Designing a minibinder against a putative galactitol-specific PTS IIB component

The target is a putative galactitol-specific IIB component of a phosphotransferase system (PTS) from the Terrabacteria group, possibly one domain of it: MKKCKILCVCGSGTVSSAMVAGKITEQLNERGWEVHAVETSPNGVETALSGDTYDLIACVSPVYQDFGIPKVNAVGMLTGMSENQVIEECLKILDNK

The starting design is an 89-residue minibinder: SRRLDDLDDDDLDEEVIEIIDWAREFARQLDRAARNAIRKIIEEARRTGDIGLVVRRIDLIRRRFRTIYRETLEELREVLERRRRRRGS

Predicted structure:
Amino acid sequence: MKKCKILCVCGSGTVSSAMVAGKITEQLNERGWEVHAVETSPNGVETALSGDTYDLIACVSPVYQDFGIPKVNAVGMLTGMSENQVIEECLKILDNK
Amino acid sequence: SRRLDDLDDDDLDEEVIEIIDWAREFARQLDRAARNAIRKIIEEARRTGDIGLVVRRIDLIRRRFRTIYRETLEELREVLERRRRRRGS
């Protein structure tokens, strides 16, 4: 399996980033990717990125700043219909790493 | 700089416009996700016949997405404030 590391960003009072991270992990596993997903809050993004290398940032809460790492709007993982679009965007990024 | 093609630093700056457009696009994606969630709830209710649960589930979705909309506005405000601090140094 190919390996990737994903930072999932979720704010307080929203659907847990753990749920979105789990769904992305499961679906990317089905496509041949071993996923290491790390969760953080919007305020924790800079600290997380300083401590490790990530292939993409999955935003359940909005993150404007450009950290030089591709961002994916992952709110579609909260529904069953938009999940394919989120996963295809992730795959586009990962297949070009 | 106060040239017309550079826009006003605080009001019409290209960076401010980009930040606002980013927030609008994020909000559009939130709206699409919420509509998809509601559609999925309705399809499930058709299969089970449980209409009483539909209102509760839709209310939960609206509450979740309202929180994310609020966070989007908060991030917009924070990004604009950080920009002002950098330019005011």
């Amino acid at each position: 399996m190919k390996k990737c590391k994903i930072l999932c960003v979720c704010g307080s009072g929203t659907v847990s980033s753990a749920m979105v991270a789990g769904k992305i992990t499961e679906q990317l596993n089905e496509r041949g990717w071993e996923v290491h997903a790390v969760e953080t809050s919007p305020n924790g993004v800079e600290t997380a990125l300083s401590g490790d290398t990530y292939d993409l940032i999955a935003c359940v809460s909005p993150v404007y700043q450009d950290f030089g790492i591709p961002k994916v709007n992952a709110v579609g993982m909260l529904t069953g219909m938009s999940e394919n679009q989120v996963i295809e965007e992730c795959l586009k990024i990962l297949d070009n790493k | 700089s106060r040239r017309l093609d550079d826009l006003d630093d605080d009001d019409l700056d290209e960076e401010v416009i980009e930040i606002i457009d980013w927030a609008r696009e994020f909000a559009r994606q939130l709206d699409r996700a919420a509509r998809n969630a509601i559609r999925k709830i309705i399809e499930e209710a058709r299969r089970t016949g449980d209409i009483g649960l539909v209102v509760r589930r839709i209310d939960l979705i609206r509450r979740r997405f309202r929180t994310i909309y609020r966070e989007t506005l908060e991030e917009l405000r924070e990004v604009l404030e950080r920009r002002r601090r950098r330019r005011g140094s």

The site includes the target's loops at Gly11 to Thr14 and Val60 to Tyr64, the strand residue Asn73, a helical stretch bearing Val75, Leu78 and Thr79, and the following loop with Met81 and Ser82. The binder meets it with helices 2 and 3. All structures and binding outcomes here are computational predictions, and none comes from an experiment. Each variant is made from the running best and compared with it.

1. I'd call W22F a predicted loser for binding the target. The binder's Trp22, in helix 2, rests against the target's Pro62, Val63 and Tyr64, and with phenylalanine no reliable complex emerges. The smaller ring may cover this loop less well in the starting design, which remains the running best.

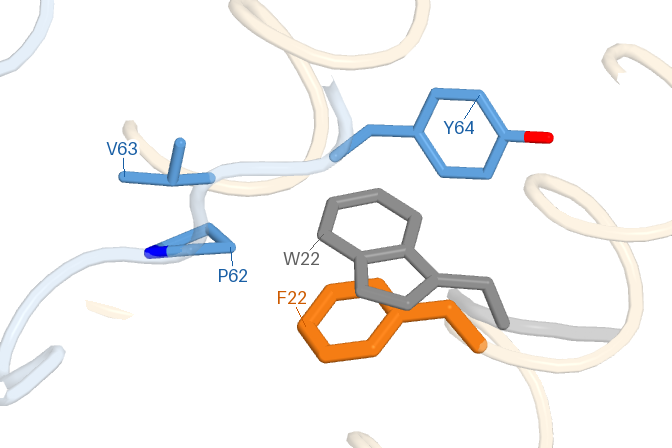
W22F overlaid on the earlier pose near the target's Pro62, Val63 and Tyr64, with the old side chain gray, the new one orange and target residues blue. Each close-up shows one of several predicted models, with close polar atoms joined by dashes; the text counts only contacts that most of the models share.

2. In silico, I68V should raise affinity for the target. The binder's Ile68, in helix 3, only grazes the target's Val60 and Leu78. Valine grazes Pro62 and Val75 as well, and the binder's Arg64 gains a hydrogen bond to the target's Leu78 backbone. Removing one carbon may let the helix settle against this nonpolar patch. I68V is carried forward.

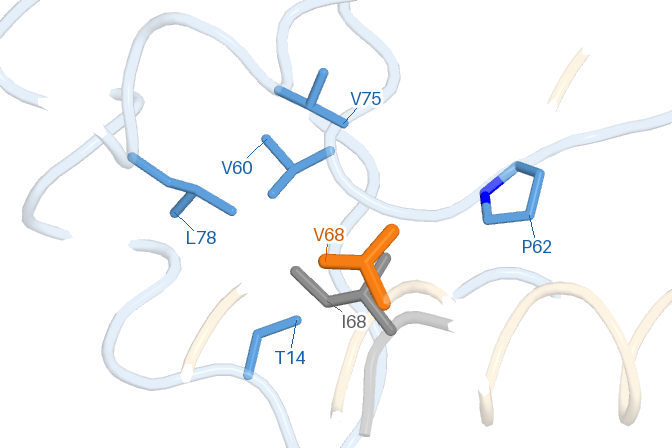
I68V with the target's Val60, Pro62, Val75 and Leu78.

3. After E44P, T67H and V68F, predicted binding deteriorates sharply, and no dependable pose remains. The binder's Glu44 had only brushed the target's Met81, and its Thr67 the target's Gly13 and Thr14. Proline could disrupt helix 2, while rings at 67 and 68 could crowd the interface. The effects cannot be separated, and all are dropped.

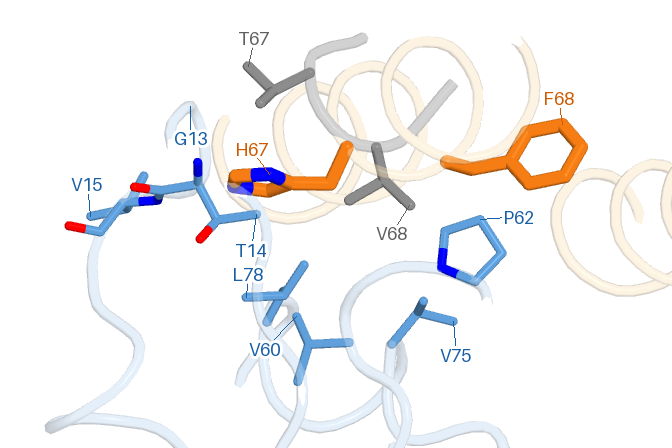
V68F and T67H overlaid on the earlier pose near the target's Gly13, Thr14, Val60, Pro62, Val75 and Leu78.

4. The binder with R64M and F65D is predicted to underperform the running best by a wide margin, with no credible docking. In helix 3, Arg64 had contacted the target's Val15 and bonded to its Leu78 backbone, while Phe65 covered the target's Val75, Leu78 and Thr79. Methionine cannot donate that hydrogen bond, and aspartate brings charge to a largely nonpolar surface. Either could explain the loss.

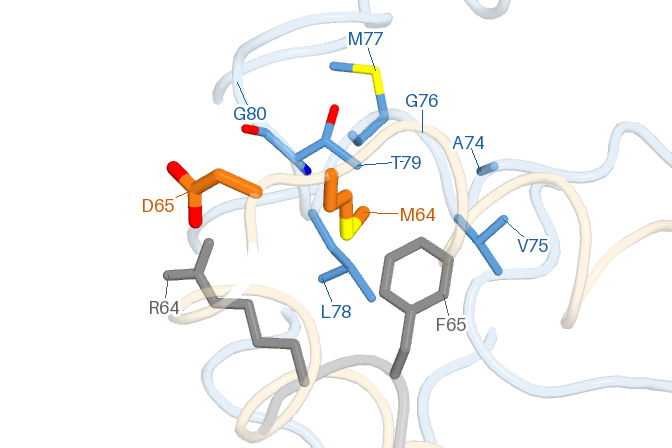
F65D and R64M overlaid on the earlier pose near the target's Val75, Leu78 and Thr79.

5. When it comes to A37Q, R64D and E71D, modelled binding gets much worse, and the binder has no reliable placement. Its Ala37 had sat against the target's Thr79, and its Glu71 had touched the target's Gly11 and bonded to Ser61. Glutamine may be too large for alanine's place, and aspartate at 64 cannot replace arginine as a donor to the target's Leu78 backbone. This variant alone cannot assign the blame.

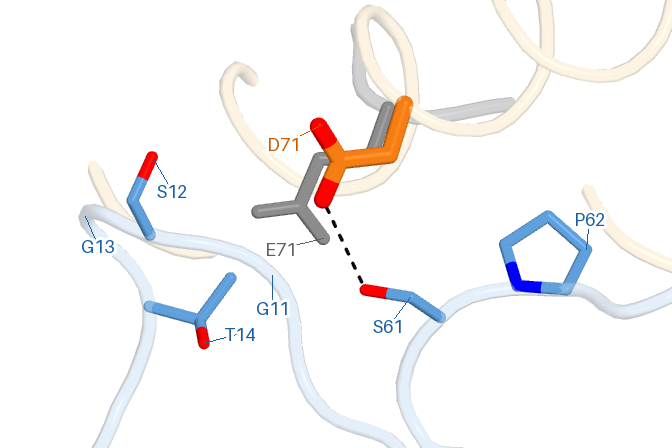
E71D with the target's Gly11 to Thr14, Ser61 and Pro62.

6. L30H and T67L together are predicted to give a far poorer binder than the running best, without a convincing complex. The binder's Leu30, in helix 2, had leaned on the target's Val75, and a polar histidine plausibly suits that hydrocarbon partner less well. Leucine at 67 also adds bulk beside the target's Gly13 and Thr14, so either mutation may contribute.

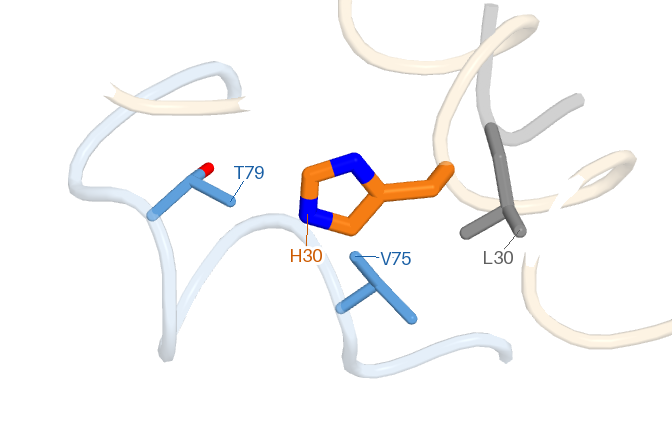
L30H with the target's Val75 and Thr79.

7. I'd call A37M with F65I a heavy loser in the prediction, which yields no trustworthy pose. The binder's Ala37 and Phe65 had both met the target's Thr79, with Phe65 extending to Val75 and Leu78. The replacements are still hydrophobic, so shape is the likelier problem: methionine needs more room than alanine, and isoleucine lacks the ring's broad face.

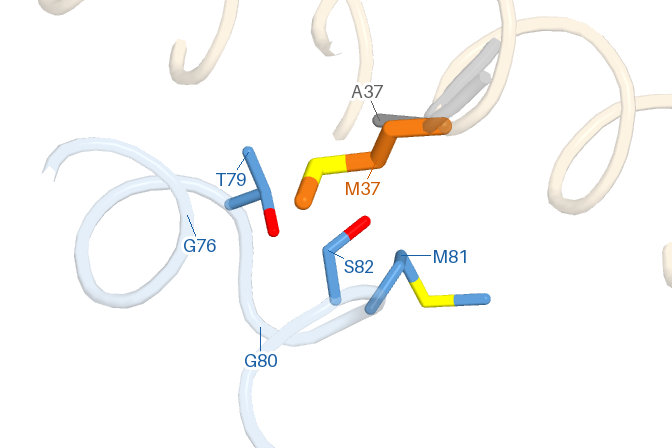
A37M overlaid on the earlier pose near the target's Gly76, Thr79 and Met81.

8. In silico, V68M should lower affinity for the target greatly. The binder's Val68 makes only light contact with the target's Val60, Pro62, Val75 and Leu78, yet methionine alone is enough to leave the complex unresolved. Together with the gain from I68V, this suggests a tight space suited to a short side chain. The I68V design remains the running best.

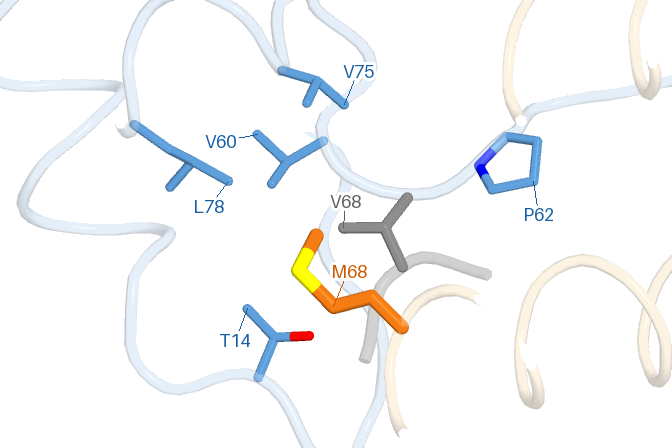
V68M with the target's Val60, Pro62, Val75 and Leu78.

9. After L30I and I41Y, computed binding improves. The binder's Ile30 keeps leucine's contact with the target's Val75. Farther along helix 2, Tyr41 lies against the target's Met81 as Ile41 did, and adds a hydrogen bond to the Thr79 backbone. A ring with a hydroxyl can serve both partners, which is an appealing explanation, but neither mutation is tested alone. Both are carried forward.

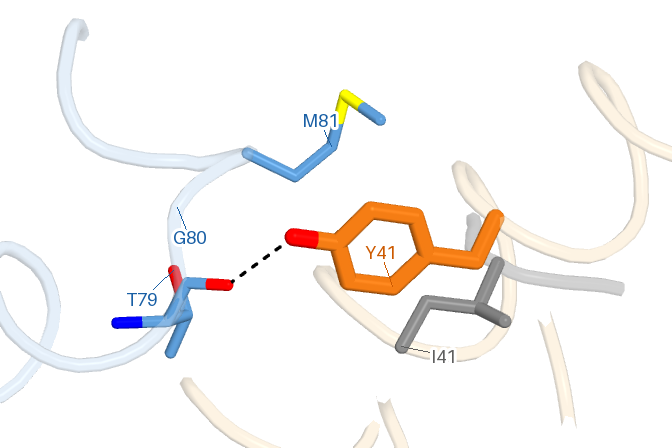
I41Y with the target's Thr79, Gly80 and Met81.

10. The binder with V68M and T72I is predicted to fall far short of the running best, and no clear binding mode survives. In helix 3, Val68 had been resting on the target's Val75, and Thr72 on its Pro62. Methionine at 68 was already damaging by itself, so we learn little about isoleucine at 72 except that it offers no rescue.

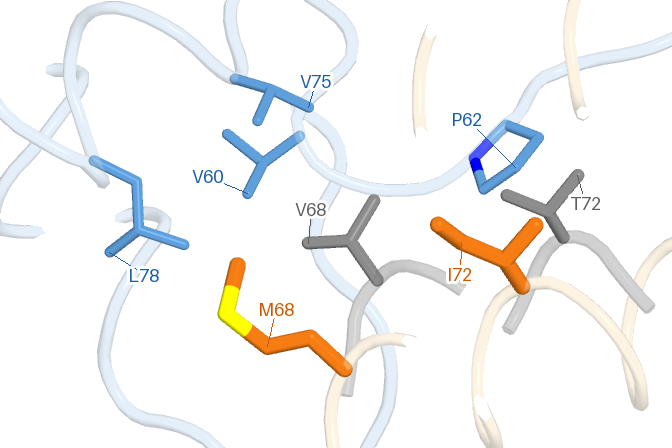
V68M and T72I with the target's Val60, Pro62, Val75 and Leu78.

11. With W22F and V79F, modelled binding gets much worse, again without a dependable pose. The binder's Trp22 and Val79 had both contacted the target's Tyr64, from helices 2 and 3 respectively. Shrinking one while enlarging the other may upset the fit around that ring, though their separate shares are unknown. Neither is kept.

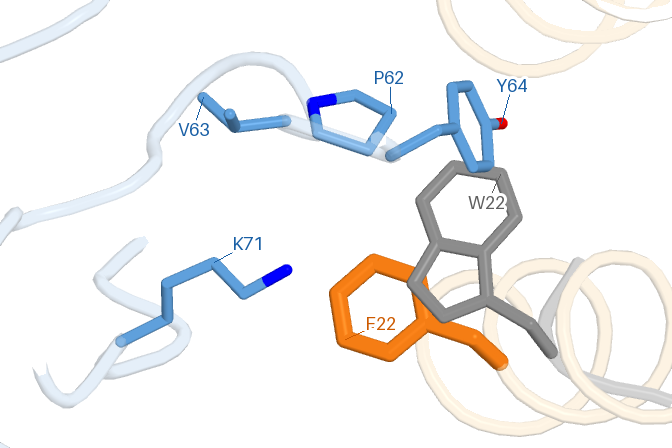
W22F with the target's Pro62, Val63, Tyr64 and Lys71.

12. W22F, V54A and I61L together are predicted to give a better binder than the running best. The binder's Phe22 keeps the target's Val63 and Tyr64 but lets go of Pro62. Its Leu61 meets the target's Thr79 as isoleucine did, and position 54 has no steady target contact with either side chain. Elsewhere, the binder's Ala23 reaches the target's Tyr64 and its Phe26 gains Cys59 and Ser61, while its Glu75 loses Pro62 and a bond to the Tyr64 backbone. Since W22F fared poorly before, its effect appears to depend on the surrounding sequence, perhaps through repacking of the helices. The contacts do not settle the cause, and all three are carried forward.

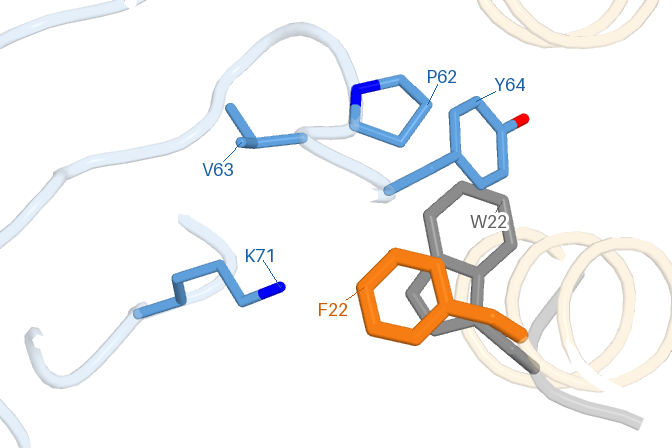
W22F with the target's Pro62, Val63, Tyr64 and Lys71.

13. I'd call E18D with F26W a predicted winner for binding the target. In helix 2, Asp18 touches the target's Tyr64, where Glu18 had no lasting contact. Trp26 keeps phenylalanine's hold on the target's Cys59, Ser61, Pro62, Asn73 and Val75 and adds Val60, so the larger ring may fill this surface better. The binder's Phe22 and Glu75 regain the target's Pro62, while its Ala23, Thr72 and Leu76 lose interactions with Tyr64. The credit belongs to the pair, and both are carried forward.

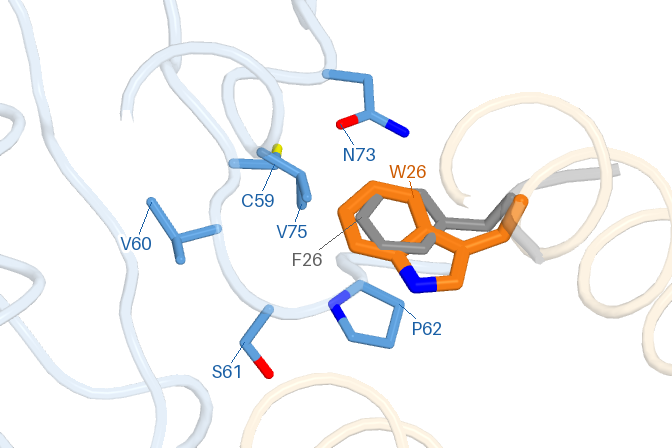
F26W with the target's Cys59 to Pro62, Asn73 and Val75.

14. In silico, I30L with E75V should lower affinity substantially. The binder's Leu30 still meets the target's Val75, but valine in place of the binder's Glu75 keeps only the target's Pro62 and no longer reaches Pro42. The binder's Gln29, Val68 and Thr72 lose their packing against the target's Asn73, Val75 and Pro62, respectively. Its Arg64 gains contact with the target's Leu78 and its Glu71 bonds to Ser61, but these apparently cannot offset a looser centre.

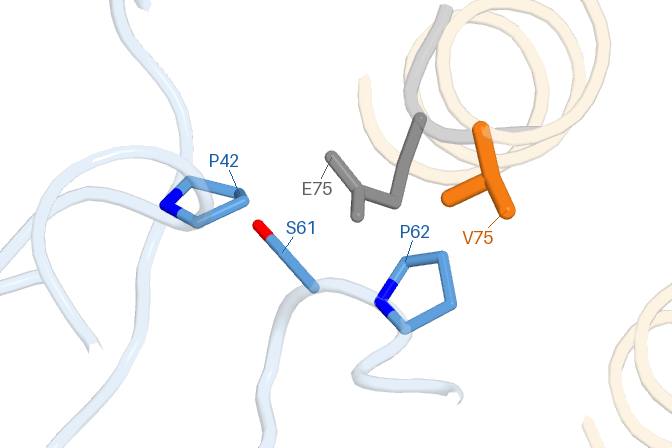
E75V with the target's Pro42, Ser61 and Pro62.

15. After I19V, predicted binding deteriorates. The binder's residue 19, in helix 2, touches the target's Tyr64 both before and after, so the contacts alone do not explain the drop. Isoleucine's extra carbon may cover the ring more fully, and Ile19 stays.

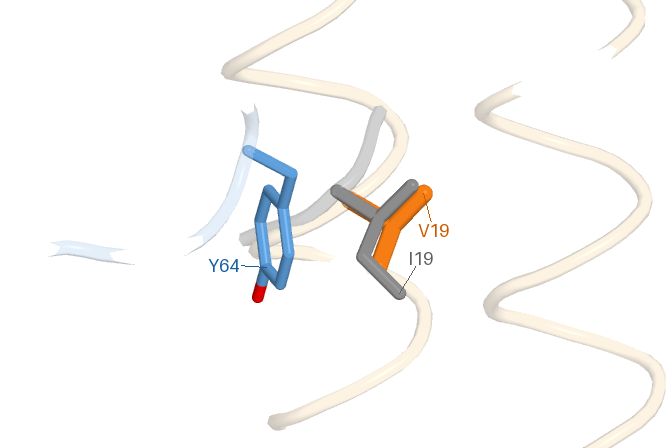
I19V with the target's Tyr64.

16. The binder with K40R roughly matches the running best in predicted binding. Its Lys40, in helix 2, lies along the target's Met81 and bonds to that residue's backbone. Arginine keeps the packing without the bond, suggesting that another long, positive side chain serves about as well. Lys40 is retained.

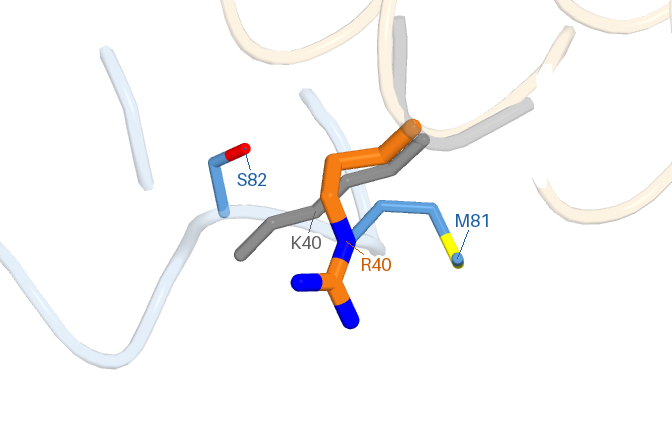
K40R with the target's Met81 and Ser82.

17. When it comes to K40T, computed binding gets worse. The binder's Thr40 still touches the target's Met81 and trades the backbone bond for one to Ser82. Arginine lost the same backbone bond at no evident cost, so threonine's shorter reach or missing charge is the likelier cause.

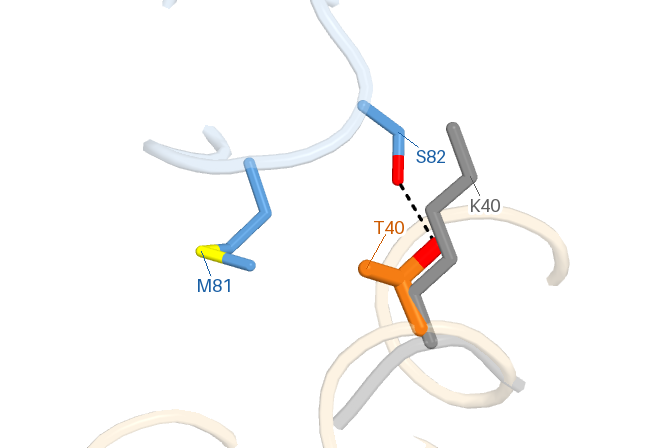
K40T with the target's Met81 and Ser82.

18. E71D is predicted to leave the binder on par with the running best. Its Asp71, in helix 3, keeps glutamate's contact with the target's Gly11 and adds hydrogen bonds to the backbone and side chain of Thr14. These may only repay the cost of stripping water from polar groups. The result also makes E71D a less likely culprit in variant 5, although the background differs. Glu71 stays.

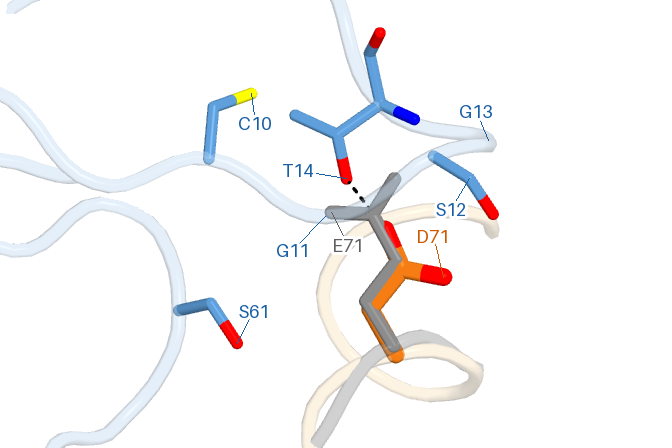
E71D with the target's Gly11 to Thr14 and Ser61.

19. I'd call I30L with L76F a heavy predicted loser for binding the target. The binder's Leu30 retains the target's Val75, and its Phe76 merely skims the target's Pro62, where Leu76 had no steady contact. As in variant 14, the binder's Val68 loses the target's Val75. The shared I30L may be responsible, but it is never isolated, and the bulkier Phe76 could also disturb the helices.

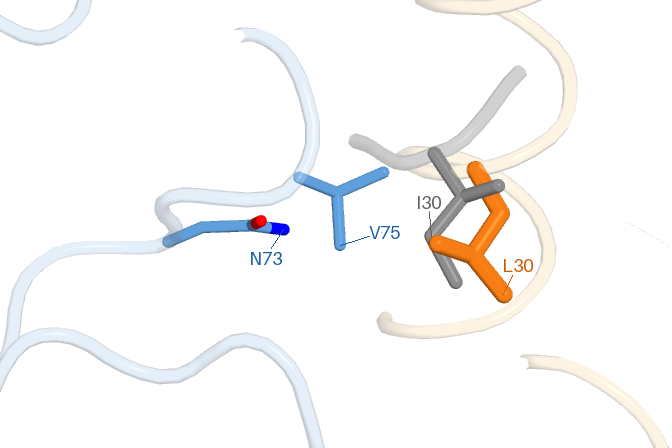
I30L with the target's Asn73 and Val75.

The best design overall is variant 13, which carries E18D, W22F, F26W, L30I, I41Y, V54A, I61L and I68V. It is predicted to bind far better than the starting design, with a confidently modelled interface: SRRLDDLDDDDLDEEVIDIIDFAREWARQIDRAARNAIRKYIEEARRTGDIGLAVRRIDLLRRRFRTVYRETLEELREVLERRRRRRGS

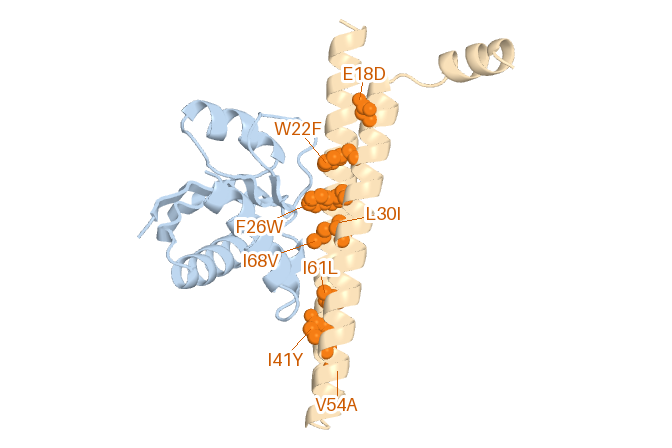
The final complex, with the target pale blue, the binder pale orange and side chains that differ from the start as orange spheres.

The predictions favor a largely nonpolar centre with closely fitted side chains. On the binder, that means a broad aromatic at 26, tryptophan in the best design, over the target's Cys59 to Pro62, Asn73 and Val75. The binder's Ile30, Phe65 and short Val68 gather around the target's Val75. Its Ile19 and Val79 meet the target's Tyr64, along with an aromatic at 22 whose preferred size depends on the rest of the sequence.

Toward the target's Leu78 to Met81, the favored binder has a small Ala37, an aliphatic Leu61, and residues that combine packing with hydrogen bonds to the target backbone: Tyr41, Arg64 and Lys40, for which arginine does about as well. Its Gln29 bonds to the target's Asn73, its long Glu75 reaches Pro42 and Pro62, and either acidic residue serves at its position 71.

The clearest things to avoid in the binder, by these predictions, are methionine at 68, valine at 19 and threonine at 40. Enlarging 37 or 67, replacing Arg64 or Phe65, shortening Glu75 and moving away from Ile30 also look risky, though these appear only in combinations. An added hydrogen bond does not by itself promise better predicted binding.